The target was a ricin B lectin domain-containing protein from Streptomyces.

Target sequence: MSIAKRAATIASLIAAIGISTAPAVSASASGPFPTPSDFRNKASSKCLEVADWSTANGAAVRQWDCHGGNNQKWDSVDGSYVNRNSGKCLEIENWSTADGAAARQWDCHGGKNQKWELFNCDANFACSYLNMNSGRVLEIGAYSTANGTRATQWSHNGGTNQKWFPF

Starting minibinder sequence: MKILLELLINRSVDGYMKVQANDDEILESLGISKEDIKRVKAKTAEEGLEIAKKLIKDAGIKKYAVQLIDGAYFVYILEQ

This is the structural model for those sequences.
């Protein structure tokens, strides 16, 4: 299953002007294009989630067995990832730039610690997530495969624990 | 509508945008050289997209869609 699902996140999905000789622009998000779903860690095959279905600021973001719940669903909105259960954004705590700083959810405020860029994707489109405040990437440390392991940021090294399928 | 191939324009470790396809055999069957794809080196995602569009146009491909997610462009080459 190599076709990634992708969210139409904003009107930047440019509708095709329906002329065969014009450069194609994308149809609306409601078309056949993939929609966001679970983010799955390449090393563990587990899903990124907000712990315990929490809606609170500061709740831990961790890996857990994929179960399809809305706390494991993330919508890309203007470079941020919004948890479908809580409506809050994925961020690195306290604007930290340190290796090992924890990921959490927090009210969306548009700050760079809540902004992410897909980085260094592999041939199967598993990508690192670059935090725009720190320049570090989202990972599950020490290649843990355990449920409940907290996600953190770390200097990019290309490991599979730093790769996520974004759809 | 049917997606034949996906291209991804994404920043690599050297800081430049690269283009990659999710299926090299389909890429070449559509008339896009994988060597041409490997040579793409752009400073911005927009520049990378424009280079990818030129490769698509040069191959005679008319129908494709573009989606921007988190600084990366996904280009879906559609059934012609």
């Amino acid at each position: 299953m190599s076709i990634a699902k992708r969210a139409a996140t904003i009107a930047s999905l440019i509708a095709a002007i329906g002329i065969s000789t014009a450069p194609a622009v994308s149809a609306s998000a409601s078309g056949p294009f993939p929609t966001p779903s679970d983010f799955r860690n390449k090393a563990s095959s587990k899903c990124l989630e907000v712990a315990d279905w929490s809606t609170a600021n500061g709740a831990a973001v961790r890996q857990w067995d994929c179960h399809g719940g809305n706390n494991q669903k993330w919508d890309s909105v203007d470079g941020s990832y919004v948890n479908r259960n809580s409506g809050k954004c994925l961020e690195i705590e306290n604007w930290s730039t340190a290796d090992g700083a924890a990921a959490r959810q927090w009210d969306c405020h548009g700050g760079k610690n809540q902004k992410w860029e897909l980085f260094n994707c592999d041939a199967n489109f598993a990508c690192s997530y670059l935090n725009m405040n720190s320049g570090r990437v989202l990972e599950i440390g020490a290649y843990s495969t355990a449920n409940g392991t907290r996600a953190t940021q770390w200097s990019h090294n290309g490991g599979t624990n730093q790769k996520w399928f974004p759809f | 509508m049917k997606i034949l191939l996906e291209l991804l324009i994404n920043r690599s470790v050297d800081g430049y945008m690269k283009v990659q396809a999710n299926d090299d055999e389909i890429l070449e069957s559509l008339g896009i050289s994988k060597e041409d794809i490997k040579r793409v080196k752009a400073k911005t995602a927009e520049e990378g997209l424009e280079i990818a569009k030129k490769l698509i146009k040069d191959a005679g491909i008319k129908k494709y869609a573009v989606q921007l997610i988190d600084g990366a462009y996904f280009v879906y080459i559609l059934e012609q």

All structures and effects on binding described here were computed, and none was measured.

## Mutant 1: E6D and K63R

The first mutant shortened binder Glu6, which lay against target Ile3 and Phe125, and put arginine in place of Lys63, which grazed target Ala24. It ranked about level with the starting design, which remained the parent. In a shifted pose, Asp6 kept only the Phe125 contact and Arg63 found no lasting partner. Both changes preserved charge, and the lost contacts were probably worth little.

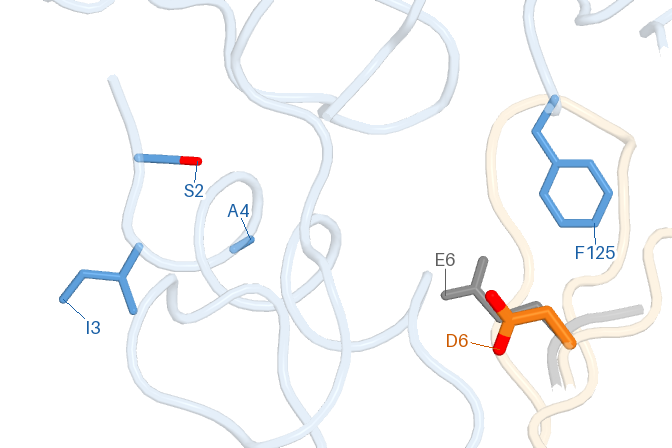
E6D is shown with the old side chain in gray, the new one in orange, and target Ser2, Ile3, Ala4 and Phe125 in blue. Here and below, any dashes link polar atoms that lie close in one sampled model; a bond that most other predictions lack is treated as absent in the text.

## Mutant 2: Y76L

Leucine replaced Tyr76, a residue of the binder's fourth strand that rested on target Phe33 and Pro34. This mutant underperformed the parent in silico and was dropped. It could not be placed reliably on the target, so its contacts were unknown. A flat ring may suit the phenylalanine and proline surface better than a branched side chain does.

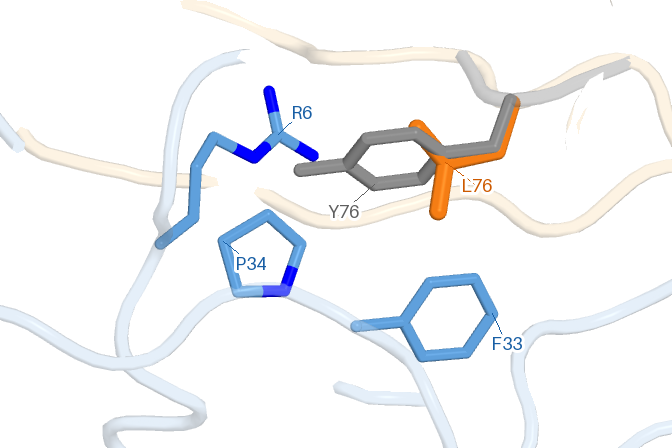
Y76L is overlaid on the parent's pose, beside target Arg6, Phe33 and Pro34.

## Mutant 3: V13S and I69E

Two hydrophobic binder residues became polar: Val13, in a loop against target Phe119 and Asn120, and Ile69, which brushed target Ser76, Tyr81, Leu118 and Phe167. The pair ranked lower than the parent and was not kept. No dependable pose emerged. Losing the valine's nonpolar contact or placing a charge near a largely hydrophobic patch could each have been responsible.

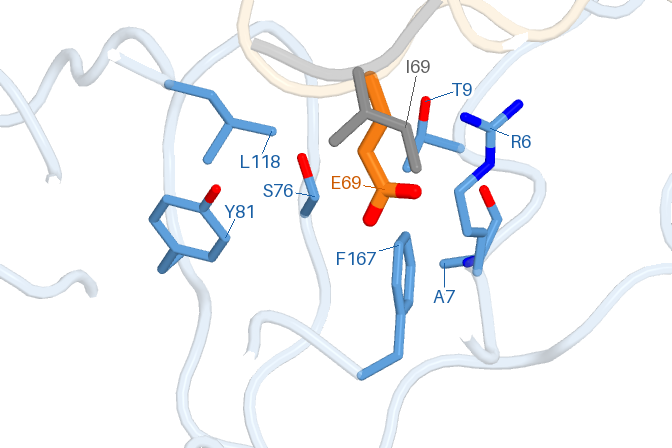
I69E is laid onto the parent's pose, with target residues including Ser76, Tyr81, Leu118 and Phe167.

## Mutant 4: L68K

Leu68, on the binder's third strand, had no persistent contact with the target and was changed to lysine. The mutant outperformed the parent in silico and took its place. Lys68 did not engage the target either, although the pose moved and binder Leu78 came to rest on target Phe33. Contacts at position 68 did not explain the gain, which may have been indirect.

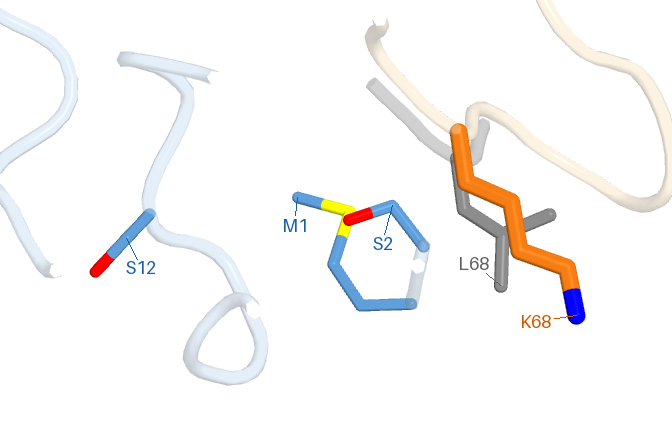
L68K is shown with target Met1, Ser2 and Ser12.

## Mutant 5: D70A

Alanine replaced Asp70 in the loop between the binder's third and fourth strands. The aspartate had hydrogen-bonded to target Ser76 and Tyr81, leaned on that tyrosine, and shared a backbone hydrogen bond with target Leu118. The mutant ranked far higher and became the parent, now carrying L68K and D70A.

In the shifted pose, Ala70 kept the backbone bond and nestled against target Tyr81, Glu117 and Leu118. The aspartate's side-chain hydrogen bonds may not have repaid the cost of partly burying a carboxylate near acidic Glu117. A methyl group would avoid that cost.

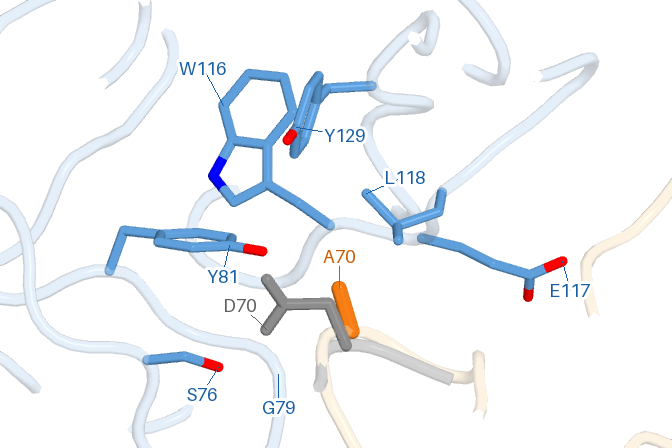
D70A is shown among target residues including Ser76, Tyr81, Glu117 and Leu118.

## Mutant 6: F74I

Phe74, on the binder's fourth strand, sat against target Leu118, Phe125 and Phe167. With isoleucine there, the mutant underperformed in silico by a wide margin and was discarded. Ile74 only skimmed target Pro36. The pose shifted, and new contacts elsewhere, including binder Ile69 against target Leu118, did not compensate. Although hydrophobic, isoleucine probably lacked the reach and flat face needed to span the three target side chains.

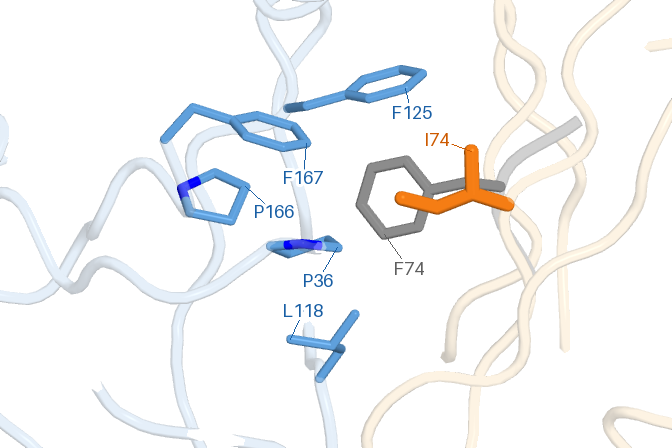
F74I is shown with target Pro36, Leu118, Phe125, Pro166 and Phe167.

## Mutant 7: A70E and L78F

This mutant placed glutamate at binder Ala70, which touched target Tyr81, Glu117 and Leu118, and phenylalanine at binder Leu78, which touched target Phe33. It ranked far lower, and the parent stood.

Glu70 kept the backbone bond, hydrogen-bonded to target Ser76 and Tyr81, and spread onto target Gly79 and Trp116. Meanwhile the pose moved, and neither Phe78 nor binder Ile3 held on to Phe33. The result fitted the idea that an acid at position 70 was costly despite its hydrogen bonds, but L78F could also have contributed.

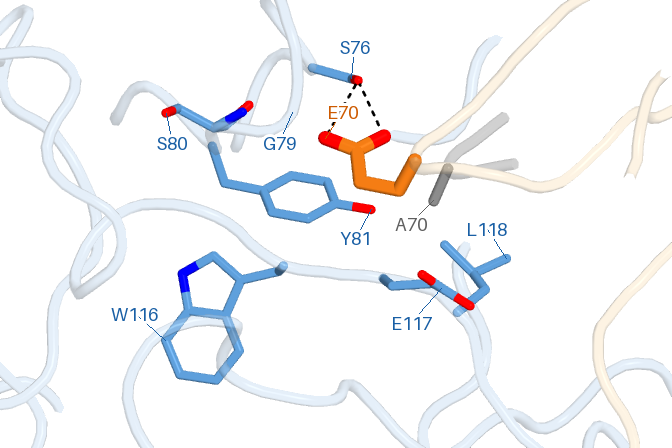
A70E is shown with target residues including Ser76, Gly79, Tyr81, Trp116 and Glu117.

## Mutant 8: E6K and R11S

Two residues on the binder's first strand changed together. Glu6 had touched target Phe125, while Arg11 had formed a salt bridge with target Glu117, lain along Phe119 and bonded backbone to backbone with Asn120. The mutant underperformed heavily in silico and was set aside.

Lys6 still met Phe125, but Ser11 retained only the backbone bond. As the pose shifted, binder Asn10 also lost its hydrogen bonds to the backbone of target Asn120 and Cys121. Removing the arginine looked the likelier cause, though this pair alone could not establish that.

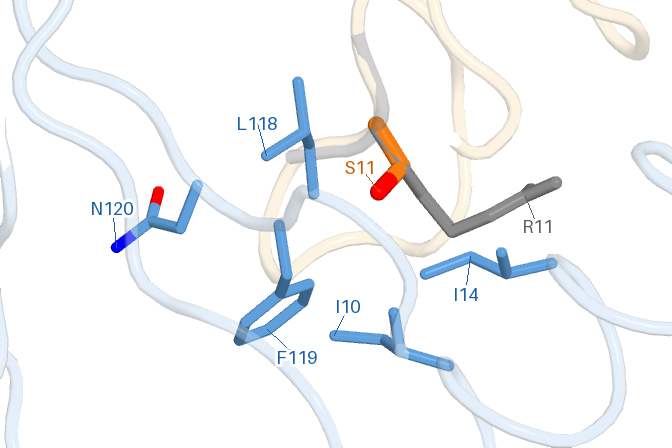
R11S is shown with the parent laid onto the mutant's pose, near target Leu118, Phe119 and Asn120.

## Mutant 9: F74M

Methionine was next to replace binder Phe74 against target Leu118, Phe125 and Phe167. The change ranked lower than the parent and was not carried forward. Of those three partners, Met74 reached only Phe125. Its long, flexible chain seemed to replace part of the ring's packing, which may explain why the loss was smaller than with isoleucine.

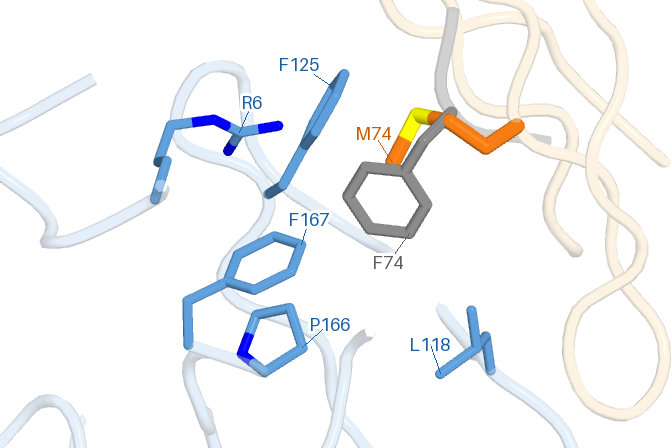
F74M is shown with target Arg6, Leu118, Phe125, Pro166 and Phe167.

## Mutant 10: K18R

Lys18, on the binder's second strand, donated a hydrogen bond to the backbone of target Cys121. Changing it to arginine left the ranking essentially unchanged, and the parent was retained. Arg18 made no consistent contact, while in the altered pose binder Gln20 stopped packing against Cys121 and binder Ile69 reached target Phe167. The lysine's bond was apparently either minor or offset by the rearrangement.

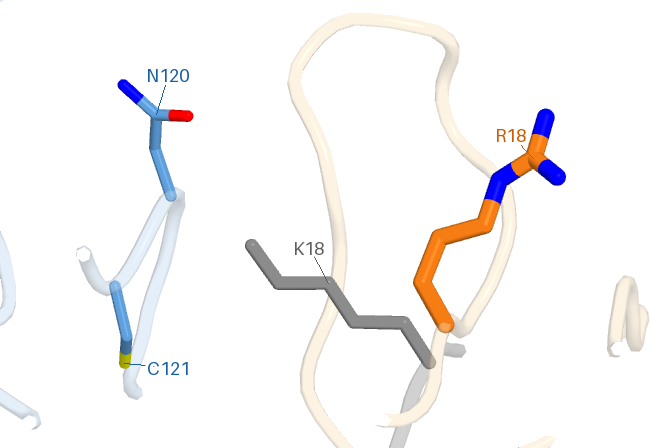
K18R is shown beside target Asn120 and Cys121.

## Mutant 11: I3F

Binder Ile3, in the N-terminal loop against target Phe33, was enlarged to phenylalanine. The mutant neither outperformed nor underperformed the parent in silico, so isoleucine stayed. The pose shifted and Phe3 settled on target Pro34 instead, which suggested that one hydrophobic contact had been traded for another of similar value.

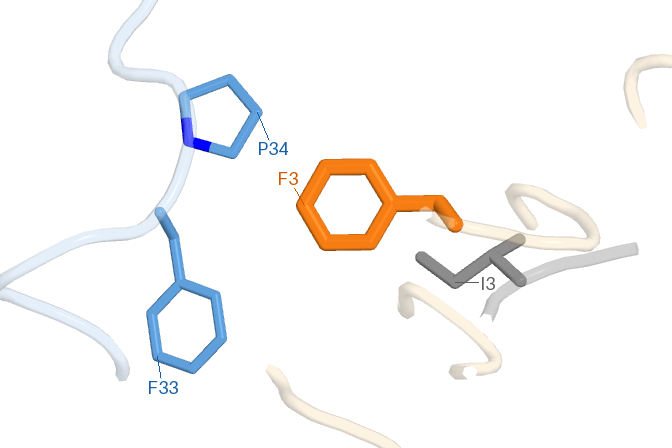
I3F is shown next to target Phe33 and Pro34.

## Mutant 12: F74R

Arginine took the place of binder Phe74, bringing a charge to the position that contacted target Leu118, Phe125 and Phe167. This mutant underperformed in silico, leaving the parent in place. Arg74 made only glancing contact with target Pro36, Phe125 and Pro166. Its long chain may have offered some reach, but a charged tip was probably a poor substitute for a ring on this nonpolar patch.

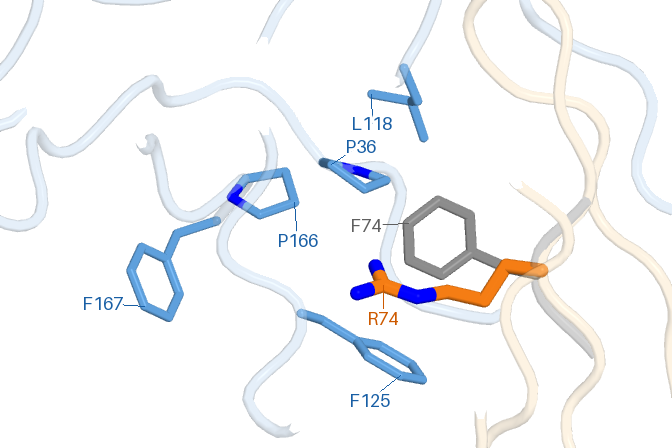
F74R is shown among target Pro36, Leu118, Phe125, Pro166 and Phe167.

## Mutant 13: M17F and Q20V

Both changes fell on the binder's second strand. Met17 had no regular target partner, whereas Gln20 hydrogen-bonded to the backbone of target Cys121 and Asp122 and lay against Cys121 and Phe125. The mutant ranked higher, and both changes joined L68K and D70A in the new parent.

Phe17 lightly touched target Glu117, and Val20 fitted against target Ala123 and Phe125. The pose moved, and the hydrogen bonds from binder positions 18 and 20 disappeared. Valine favors strands, and its compact nonpolar contact may have been worth more than those bonds, but neither change was tested alone.

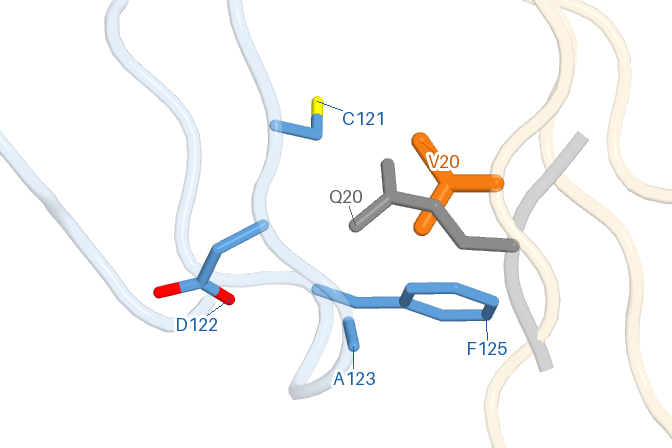
Q20V is shown with target Cys121, Asp122, Ala123 and Phe125.

## Mutant 14: E6F and L7W

Aromatic residues replaced binder Glu6, which by now formed a salt bridge with target Arg6 and touched Phe125, and binder Leu7, which only grazed Phe125. Together they ranked lower than the parent and were dropped.

Phe6 contacted target Phe125 and Phe167, Trp7 found no stable partner, and in the shifted pose binder Phe74 lost Phe125. The new ring at position 6 may have competed with Phe74 for that surface, although an effect of the bulky tryptophan could not be excluded.

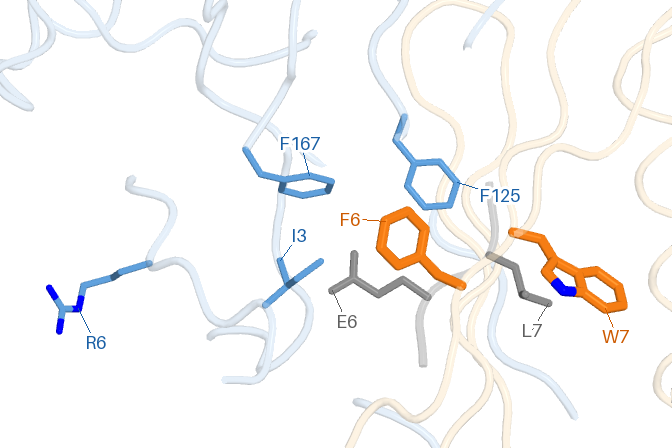
E6F and L7W are shown with target Ile3, Arg6, Phe125 and Phe167.

## Mutant 15: Q67R

Gln67, on the binder's third strand, hydrogen-bonded to the backbone of target Pro34 and was changed to arginine. In silico the mutant performed on a par with the parent and did not replace it. Arg67 bonded to the backbone of target Phe33 and lay against that residue, while the pose moved and binder Phe74 lost target Phe167. The gains and losses may have roughly cancelled.

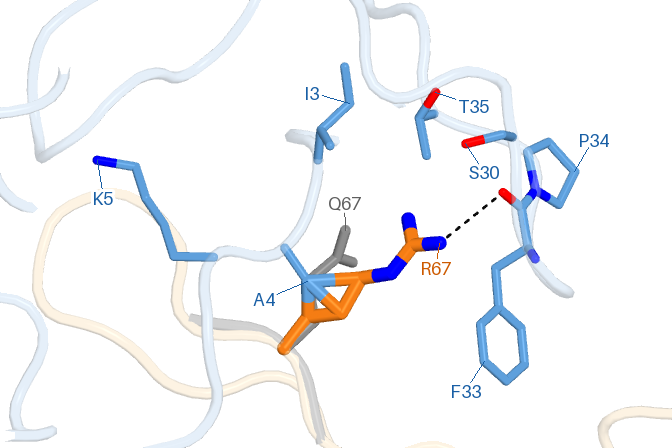
Q67R is shown with the parent laid onto the mutant's pose, near target residues including Phe33, Pro34 and Thr35.

## Mutant 16: A65M

Binder Ala65, on the same strand and in contact with target Phe33, was lengthened to methionine. The ranking stayed about the same, and alanine was kept. Met65 still rested on Phe33, and binder Ile3 picked up target Pro34. There appeared to be room for a longer side chain here, but little reward for it.

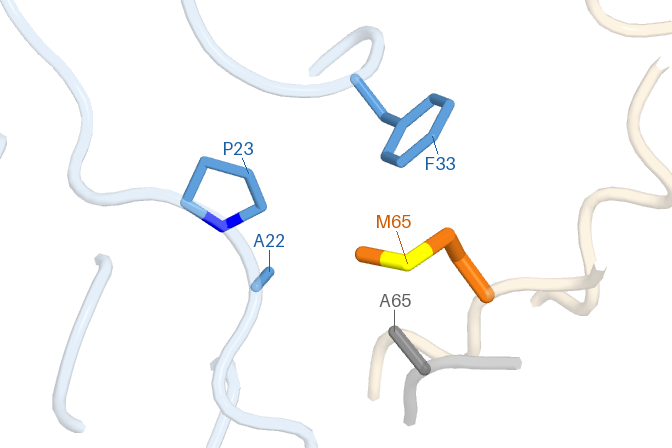
A65M is shown with target Ala22, Pro23 and Phe33.

## Mutant 17: E6K

This time the charge of binder Glu6 was reversed on its own, in a parent where it paired with target Arg6 and touched Phe125. The mutant ranked alongside the parent, which was retained. Lys6 lost the salt bridge but kept Phe125 in a shifted pose, so the bridge probably contributed little. This also pointed to R11S as the main cause of the large loss in mutant 8, although the two mutants had different parents.

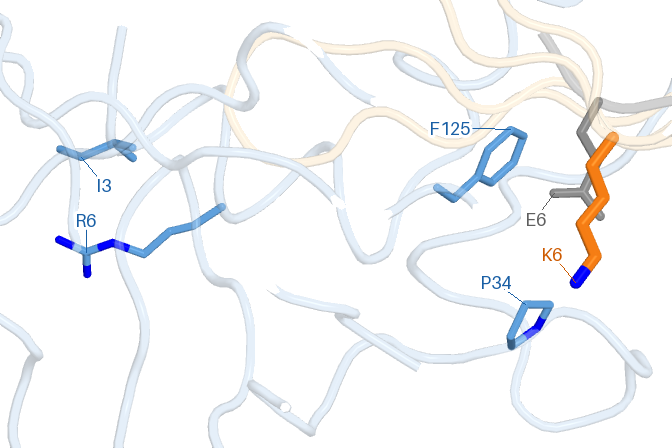
E6K is shown with target Ile3, Arg6, Pro34 and Phe125.

## Mutant 18: F74V

Valine replaced binder Phe74, which still spanned target Leu118, Phe125 and Phe167. The mutant ranked far lower than the parent and was discarded. Its placement was too uncertain for contacts to be read. Like isoleucine, valine branches close to the backbone, and it probably fell short of a patch that the longer methionine and arginine could partly reach.

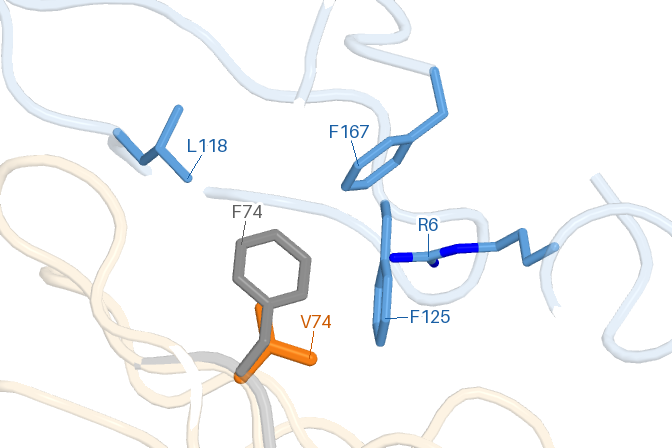
F74V is overlaid on the parent's pose, with target Arg6, Leu118, Phe125 and Phe167.

## The final design and what the predictions favored

The best design overall was mutant 13, which carried M17F, Q20V, L68K and D70A. It ranked far higher than the start, and its interface was predicted with confidence.

Final sequence: MKILLELLINRSVDGYFKVVANDDEILESLGISKEDIKRVKAKTAEEGLEIAKKLIKDAGIKKYAVQKIAGAYFVYILEQ

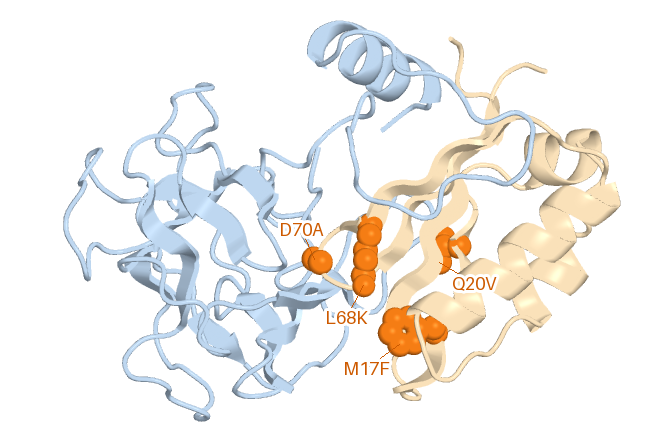
The whole final complex is shown with the target in pale blue, the binder in pale orange, and the side chains that differ from the start as orange spheres.

The predictions favored a binder that covered the hydrophobic patch of target Leu118, Phe125 and Phe167 with phenylalanine at position 74, where every replacement ranked lower. Binder Leu8, Val20 and Ala72 added nonpolar packing nearby, although Val20 was tested only with Phe17 and the other two were never varied. Position 70 did best with a small, uncharged alanine against target Tyr81, its backbone bonded to Leu118.

Along target Glu117 to Cys121, the predictions supported keeping binder Arg11 for its salt bridge and packing, beside the hydrogen-bonding Asn10 and nonpolar Val13. That evidence came from paired changes and modelled contacts. At target Phe33, binder Tyr76 was preferred to leucine. Lysine was favored over leucine at binder position 68 without a direct contact, while positions 3, 18, 63, 65 and 67 tolerated the changes tried, and position 6 accepted either charge.

For predicted binding, the clearest things to avoid were short branched side chains at position 74 and an acid at position 70. Less certainly, the results argued against shortening Arg11, making positions 13 and 69 polar, or crowding positions 6 and 7 with aromatic rings.